# A nanobody against the tRNA-binding domain of phenylalanine–tRNA ligase

A lone arginine stood out in the site, on a loop beside a methionine, while the site's helical stretches carried acidic side chains. The target was the tRNA-binding domain of the phenylalanine–tRNA ligase beta subunit from Lactiplantibacillus plantarum. All structures and binding outcomes here were predicted by a model, and none was measured experimentally.

Target sequence: SEGLKKVVVGHVLTCEPHPDSDHLHVCQVDVGESEPLQIVCGAPNVAAGEKVIVALPNSWIGGHTKIKKSKMRGVPSNGMLCALDELGFDEKLVPKEVADGIFILPDDATPGDPVF

Starting nanobody: AVQLQASGGGFVQPGGSLRLSCAASGFTFSRFSMGWFRQAPGKEREFVSAISRSGRTTYYADSVKGRFTISRDNSKNTVYLQMNSLRAEDTATYYCAASPGGPYNLELDDNYWGQGTQVTVSS

Folding the sequences together gives this model.
Amino acid sequence: SEGLKKVVVGHVLTCEPHPDSDHLHVCQVDVGESEPLQIVCGAPNVAAGEKVIVALPNSWIGGHTKIKKSKMRGVPSNGMLCALDELGFDEKLVPKEVADGIFILPDDATPGDPVF
Amino acid sequence: AVQLQASGGGFVQPGGSLRLSCAASGFTFSRFSMGWFRQAPGKEREFVSAISRSGRTTYYADSVKGRFTISRDNSKNTVYLQMNSLRAEDTATYYCAASPGGPYNLELDDNYWGQGTQVTVSS
């Protein structure tokens, strides 16, 4: 699908608590561009150093969801860190160990590479 | 038009139970994660619970874990919140929310939000 071309590997450079939330984190994520992207994430397993799946703005995921630049509790978020179900994988076929939270890629994944 | 109609609130004594419902229309319910939030007067809206599109994965704020249960019935386009062992601090207006993303994206400013239903826990 055309929309999945904007789903890329990200590297979480920093991951700091959101000023107005006890569970959101404001992350700076390297996606292979000259500047990192600020992305807010509510997943319990997001942390600095992780390789993650990033849906960039204007990507189209799950066959029906367009990712936009947005705000999360007032803080700008320029993409989404993805769980597998958000990408359209059948939750019933996904092992429980990787179904919770965002999906973590192997450490050798290269930021900016297309995931699909 | 998208509508989220929360109901089931009321007055209850501490230790009591209530079951909230949120009926949805105007979108393909099975493609949306659903959640519950609450806001007491003078306080910020806070997260209560979320459920994935299939219902397989559920999440709860620490303050309600073990007492509240979220569920959904995709054939009825409805999400539920069973609230047990209610406490005075659970008093709030409860709102349901819908997101086309996963349950971690329910706090996007652009998500759909329902009208609230009042829960009052008082002796």

Numbering runs sequentially along each chain, without an antibody scheme. Mutated residues always belong to the binder, and the partners they contact belong to the target. Each trial was built on and compared with the current lead, initially the starting nanobody.

## CDR3 and CDR2 across the site

Trial 1 made Pro100Gln + Asn105Asp in CDR3, the third binding loop. The proline had packed against and hydrogen-bonded to Thr65, while the asparagine touched Met80 and bonded to Glu86. Predicted binding was about the same. Gln100 only grazed Thr65, and Asp105 lay against Met72 and Met80 near the like-charged Glu86, so added packing may have offset repulsion.

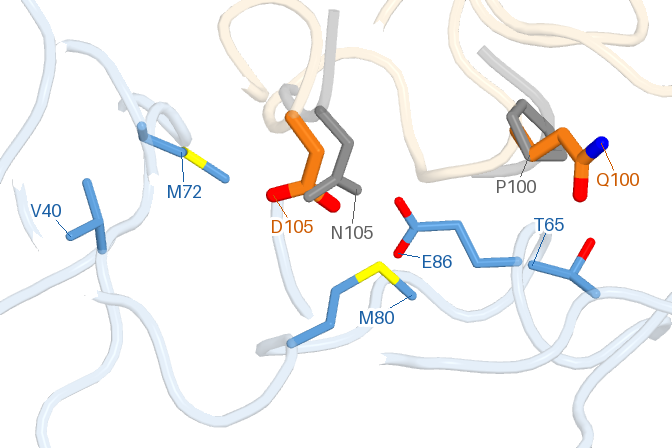
Asn105Asp and Pro100Gln near target Thr65, Met80 and Glu86, with old side chains gray, new ones orange and target residues blue. Only one of the repeated predictions is pictured each time, with dashes for its possible hydrogen bonds; the description keeps to bonds found in a majority of the models.

Trial 2 tried Ser54His + Tyr59Lys in CDR2, where the serine had hydrogen-bonded to Glu91 and the tyrosine lacked a steady partner. The ranking hardly moved. Lys59 formed a salt bridge with Asp100, perhaps balancing the bond that His54 failed to keep.

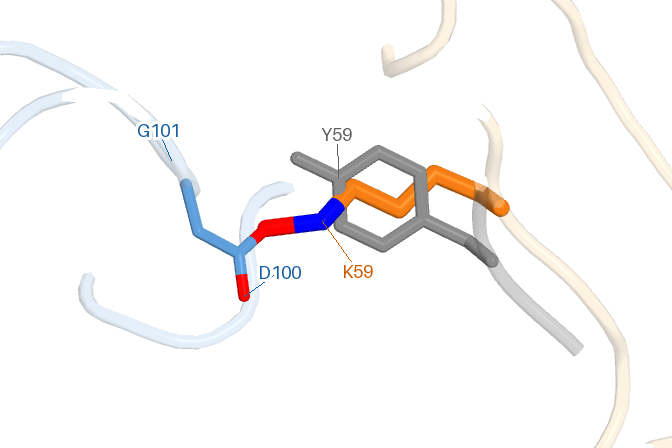
Tyr59Lys beside target Asp100 and Gly101.

In trial 3, Tyr104Gln + Leu108His replaced a CDR3 tyrosine resting on Gly42, Ala43, Pro44 and Gly101, and a leucine touching Met72. The design ranked worse. It could not be placed reliably on the target, so lost hydrophobic packing was only a plausible explanation.

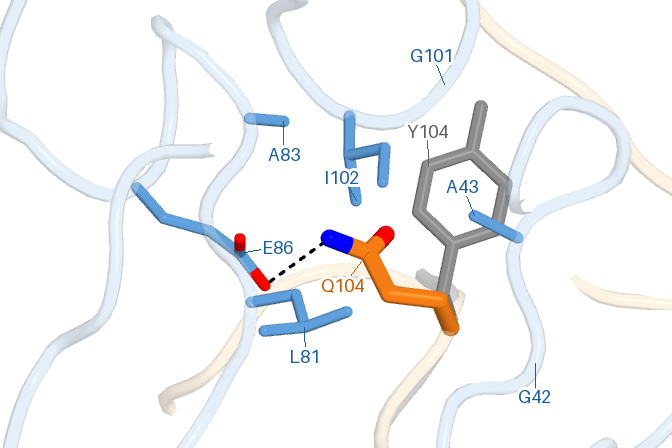
Tyr104Gln among target Gly42, Ala43, Gly101 and Ile102.

Trial 4 introduced Arg53Trp + Glu107Asp. The CDR2 arginine had formed a salt bridge with Asp85, and the CDR3 glutamate another with Arg73, besides contacting His23 and Leu24. Predicted affinity rose slightly, and this became the current lead. Trp53 leaned on Glu86, while the shorter Asp107 traded its salt bridge for a backbone-to-backbone hydrogen bond with Arg73. Either closer fit could have helped.

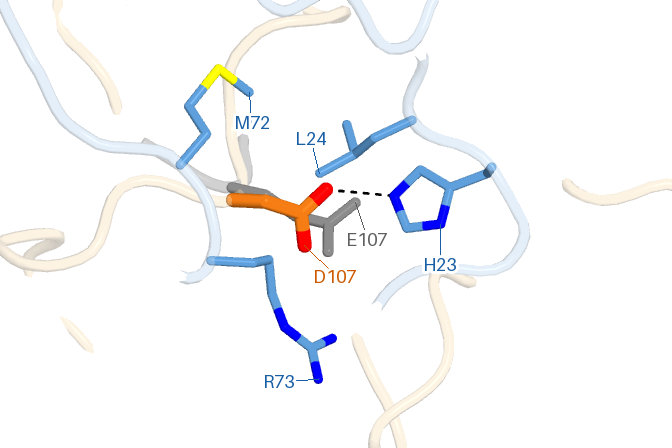
Glu107Asp with target His23, Leu24 and Arg73.

## The acidic patch and neighboring contacts

Trial 5 combined Arg56Gly + Thr57Ser in CDR2. The arginine had paired with Asp85 and lain against Glu91, while the threonine just brushed Asp85. Predicted binding was weaker. Gly56 bonded to Glu91 through its backbone, and Ser57 to Asp85 and Ala99, apparently too little to replace the lost charge pair and packing.

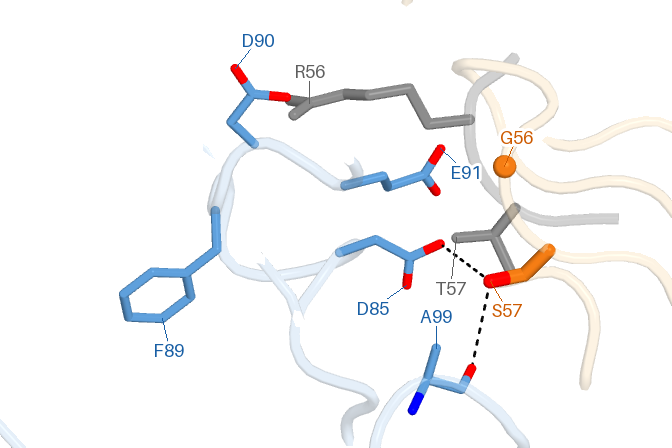
Arg56Gly and Thr57Ser near target Asp85, Glu91 and Ala99.

Trial 6, Thr57Ser + Leu106Tyr, altered residues that had only skimmed Asp85 and Met72, respectively. Predicted affinity fell. Ser57 reached Asp85 and Ala99, but Tyr106 found little to hold. Binder Tyr59 lost its contacts with Gly42 and Pro44, a possible source of the penalty.

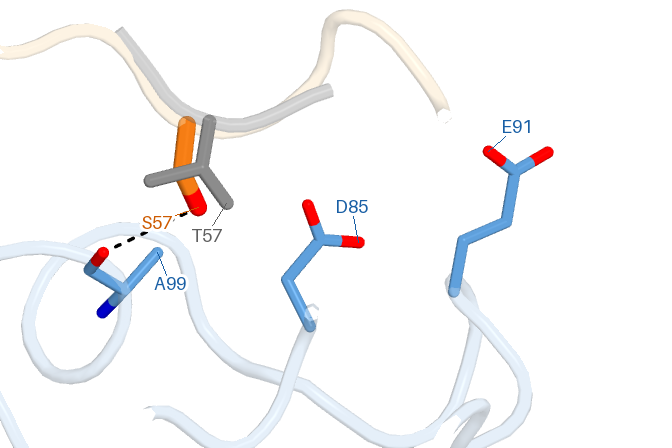
Thr57Ser with target Asp85, Glu91 and Ala99.

Trial 7 paired Arg31Asn + Arg56Gly, removing a CDR1 arginine that rested on His64 and the CDR2 arginine engaging Asp85 and Glu91. The design ranked about level with the current lead. Asn31 added hydrogen bonds to His64 and Thr65, and the Gly56 backbone bonded to Glu91. The salt bridge from position 56 thus seemed replaceable.

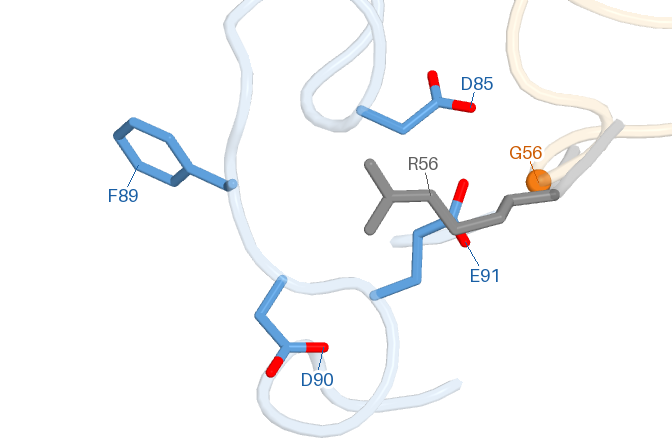
Arg56Gly near target Asp85 and Glu91.

## Backbone contacts and packing in CDR3 and CDR1

Trial 8 made Gly102Arg + Asp109Ile. The glycine backbone had bonded to Glu86, and the aspartate to the main chain of Lys71, Arg73 and Gly74. The design was predicted to bind far more weakly, and no trustworthy arrangement emerged. Arginine may have crowded a tight spot, or isoleucine may have disrupted the polar network.

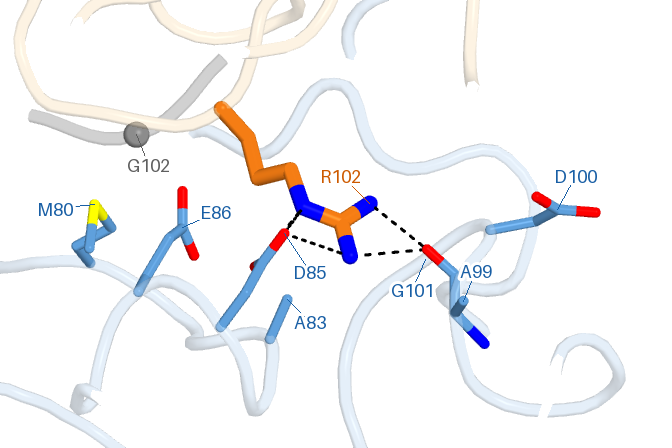
Gly102Arg among target Met80, Ala83, Asp85 and Glu86.

In trial 9, Arg31Thr + Thr57Ser changed the residue lying on His64 and the one grazing Asp85. Predicted affinity held steady. Thr31 kept the His64 packing and added a backbone bond to Thr65, while Ser57 bonded to Asp85. These gains may have offset binder Tyr59 again leaving Gly42 and Pro44.

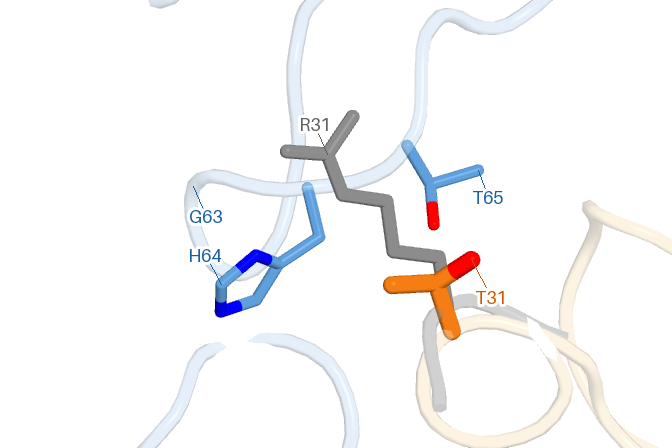
Arg31Thr beside target His64 and Thr65.

Trial 10 tested Pro103Leu + Leu106Tyr, where the proline had rested against Glu86 and the leucine scarcely reached Met72. Predicted binding was stronger, and both mutations joined the current lead. Leu103 made a backbone hydrogen bond to Glu86, plausibly using the amide hydrogen that proline lacks. Tyr106 now settled against Leu24 and Gly42, unlike in trial 6, suggesting that its fit depended on the surrounding residues.

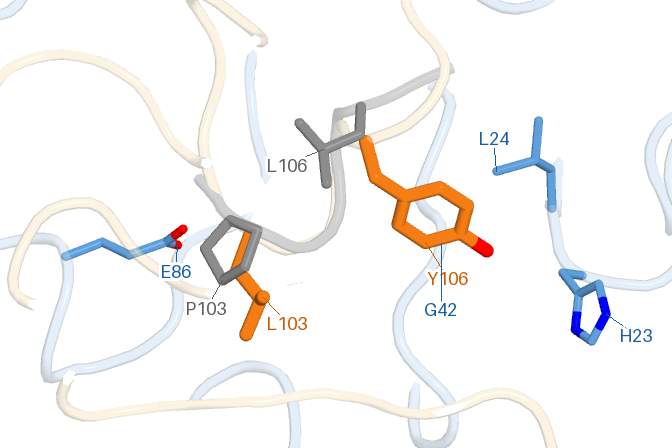
Leu106Tyr and Pro103Leu with target Leu24, Gly42 and Glu86.

## The aromatic positions and their CDR2 neighbors

Trial 11 brought Trp53Lys + Thr57His. In the current lead, the tryptophan covered Ile61, Thr65 and Glu86, and the threonine hydrogen-bonded to Asp85. The ranking was essentially unchanged. Lys53 bonded to Thr65 and His57 to Asp85 and Glu91, while binder Ser52 and Ser54 released Asp85, apparently an even exchange.

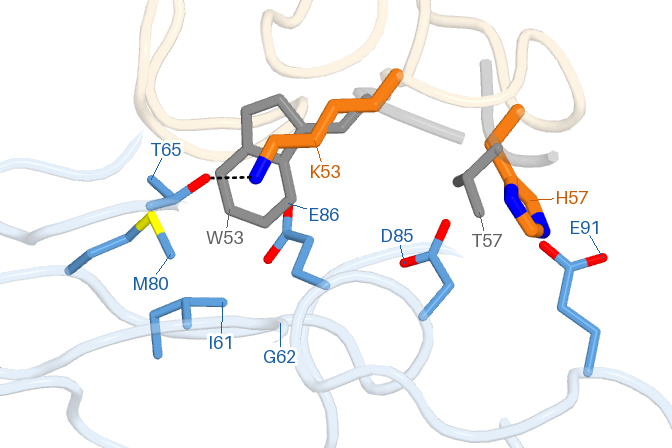
Thr57His and Trp53Lys near target Thr65, Asp85 and Glu91.

Trial 12, Arg56Asn + Asp109Ser, replaced the arginine lying along Glu91 and Val94 and the aspartate holding Lys71, Arg73 and Gly74. Predicted binding stayed similar. Asn56 bonded to Glu91, and Ser109 bonded to Ser70 while preserving the backbone pairing with Lys71. A small polar residue seemed sufficient at 109.

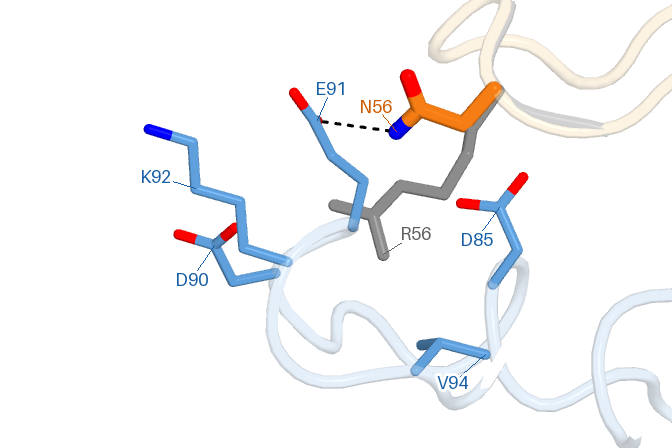
Arg56Asn with target Glu91 and Val94.

Trial 13 made Arg31His + Tyr104Leu. The arginine had touched His64, and the tyrosine had nestled among Gly42, Ala43, Pro44, Ala83 and Gly101, bonding to both glycines. Little changed in predicted affinity. His31 stayed on His64, and Leu104 packed against Ala43, Ala83, Glu86 and Ile102. Together with trial 3, this hinted that hydrophobic bulk mattered more at 104 than the ring itself.

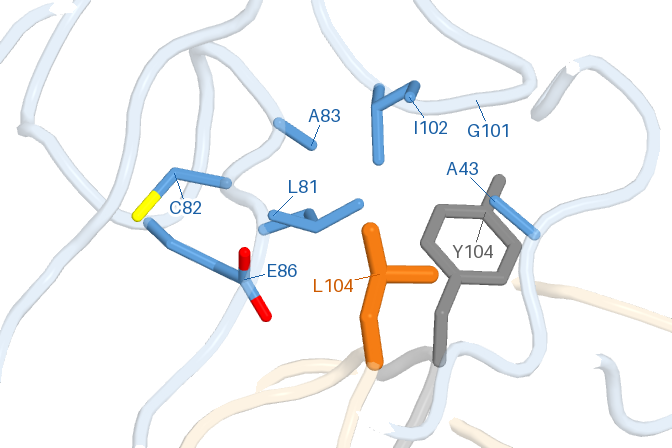
Tyr104Leu among target Ala43, Ala83, Glu86 and Ile102.

In trial 14, Trp53Arg + Leu103Lys exchanged the ring on Ile61, Thr65 and Glu86 and the leucine whose backbone bonded to Glu86. The design ranked much as before. Arg53 engaged Thr65, and Lys103 kept the backbone bond while adding a salt bridge to Asp85. The main chain at 103 probably counted for more than its side chain.

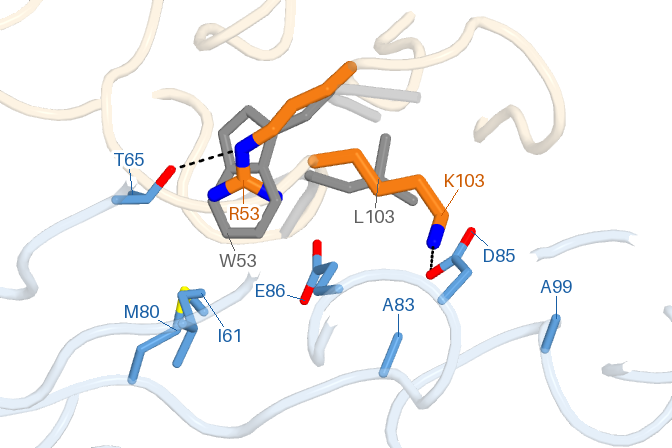
Trp53Arg and Leu103Lys near target Thr65, Asp85 and Glu86.

Trial 15 tried Thr57Ile + Tyr106Leu, changing the threonine bonded to Asp85 and the tyrosine against Leu24 and Gly42. No clear shift in predicted binding followed. Ile57 touched Ala99, and Leu106 had no lasting partner. Either new contacts compensated, or the tyrosine had contributed little.

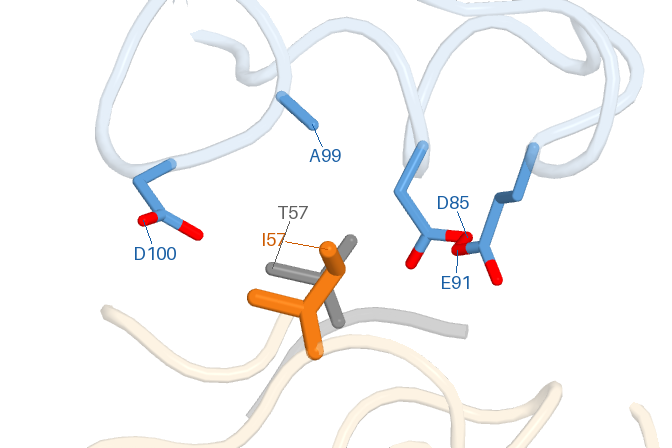
Thr57Ile beside target Asp85 and Ala99.

## Around target Asp85 and Met72

Trial 16 combined Arg56Gly + Leu108Asn. The arginine had bonded to the Glu91 backbone and packed against Glu91 and Val94, while the leucine sat on Met72. This design was predicted to bind more tightly and became the current lead. The Gly56 backbone bonded to Asp85, rather than Glu91 as in trials 5 and 7. Asn108 stayed on Met72, and binder Tyr104 reached target Ile102. Glycine may have let CDR2 settle better here, but its mixed history and the accompanying mutation left the credit uncertain.

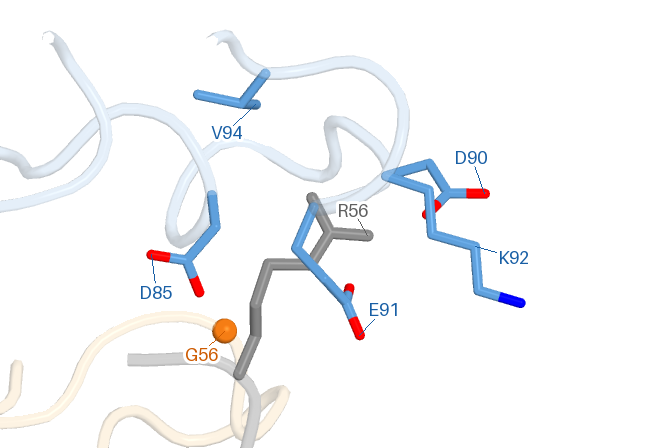
Arg56Gly with target Asp85, Glu91 and Val94.

Trial 17 made Thr57Ser + Asn105Thr, where the threonine had touched Ala83 and bonded to Asp85, and the asparagine had rested on Met72. Predicted affinity was about the same. Ser57 retained the Asp85 bond and Thr105 contacted Met72 and Met80, so the substitutes probably filled similar roles.

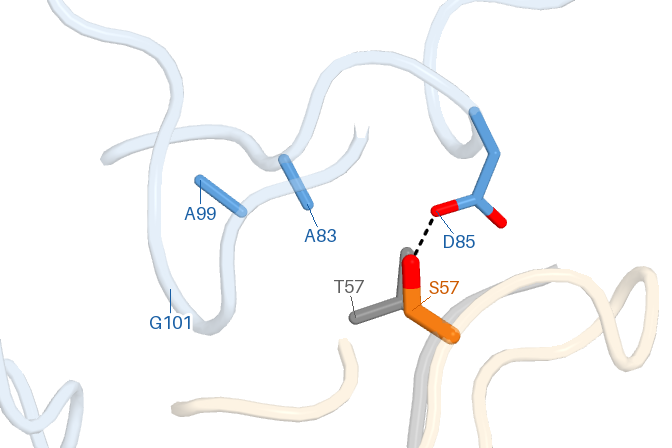
Thr57Ser near target Ala83 and Asp85.

## The whole interface

The best design came from trial 16 and carried Arg53Trp + Arg56Gly + Pro103Leu + Leu106Tyr + Glu107Asp + Leu108Asn. It ranked far better than the start, with a moderately confident predicted interface.

Final sequence: AVQLQASGGGFVQPGGSLRLSCAASGFTFSRFSMGWFRQAPGKEREFVSAISWSGGTTYYADSVKGRFTISRDNSKNTVYLQMNSLRAEDTATYYCAASPGGLYNYDNDDNYWGQGTQVTVSS

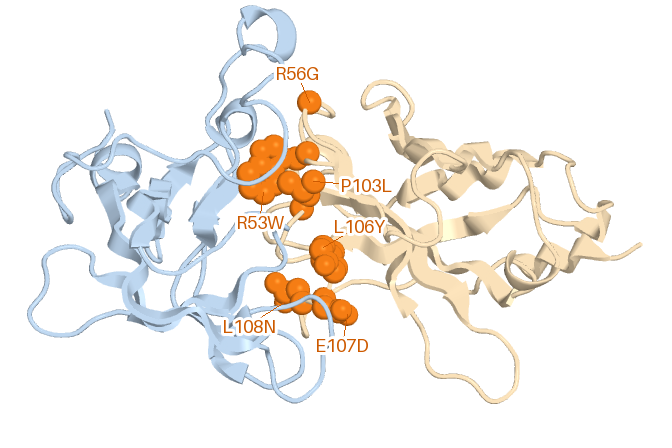
The final complex, with the target pale blue, the binder pale orange and side chains that differ from the start as orange spheres.

The predictions favored a binder whose CDR3 combined backbone hydrogen bonds with hydrophobic packing. That meant glycine at 102, a residue at 103 whose backbone could bond to target Glu86, and tyrosine or leucine at 104 against target Ala43. Along the stretch from target Lys71 to Gly74, they favored short polar residues: aspartate at 107, asparagine at 108, and aspartate or serine at 109. In CDR2, small residues at 52, 54, 56 and 57 offered hydrogen bonds to target Asp85, while binder positions 31, 53 and 105 accepted varied side chains.

The combinations to avoid were a bulky 102 with a hydrophobic 109, and polar replacements at 104 and 108 together. Serine at 57 never accompanied a predicted gain, nor did new lysine salt bridges to the target's acids. Because mutations always came in pairs, these preferences for single positions remained inferences.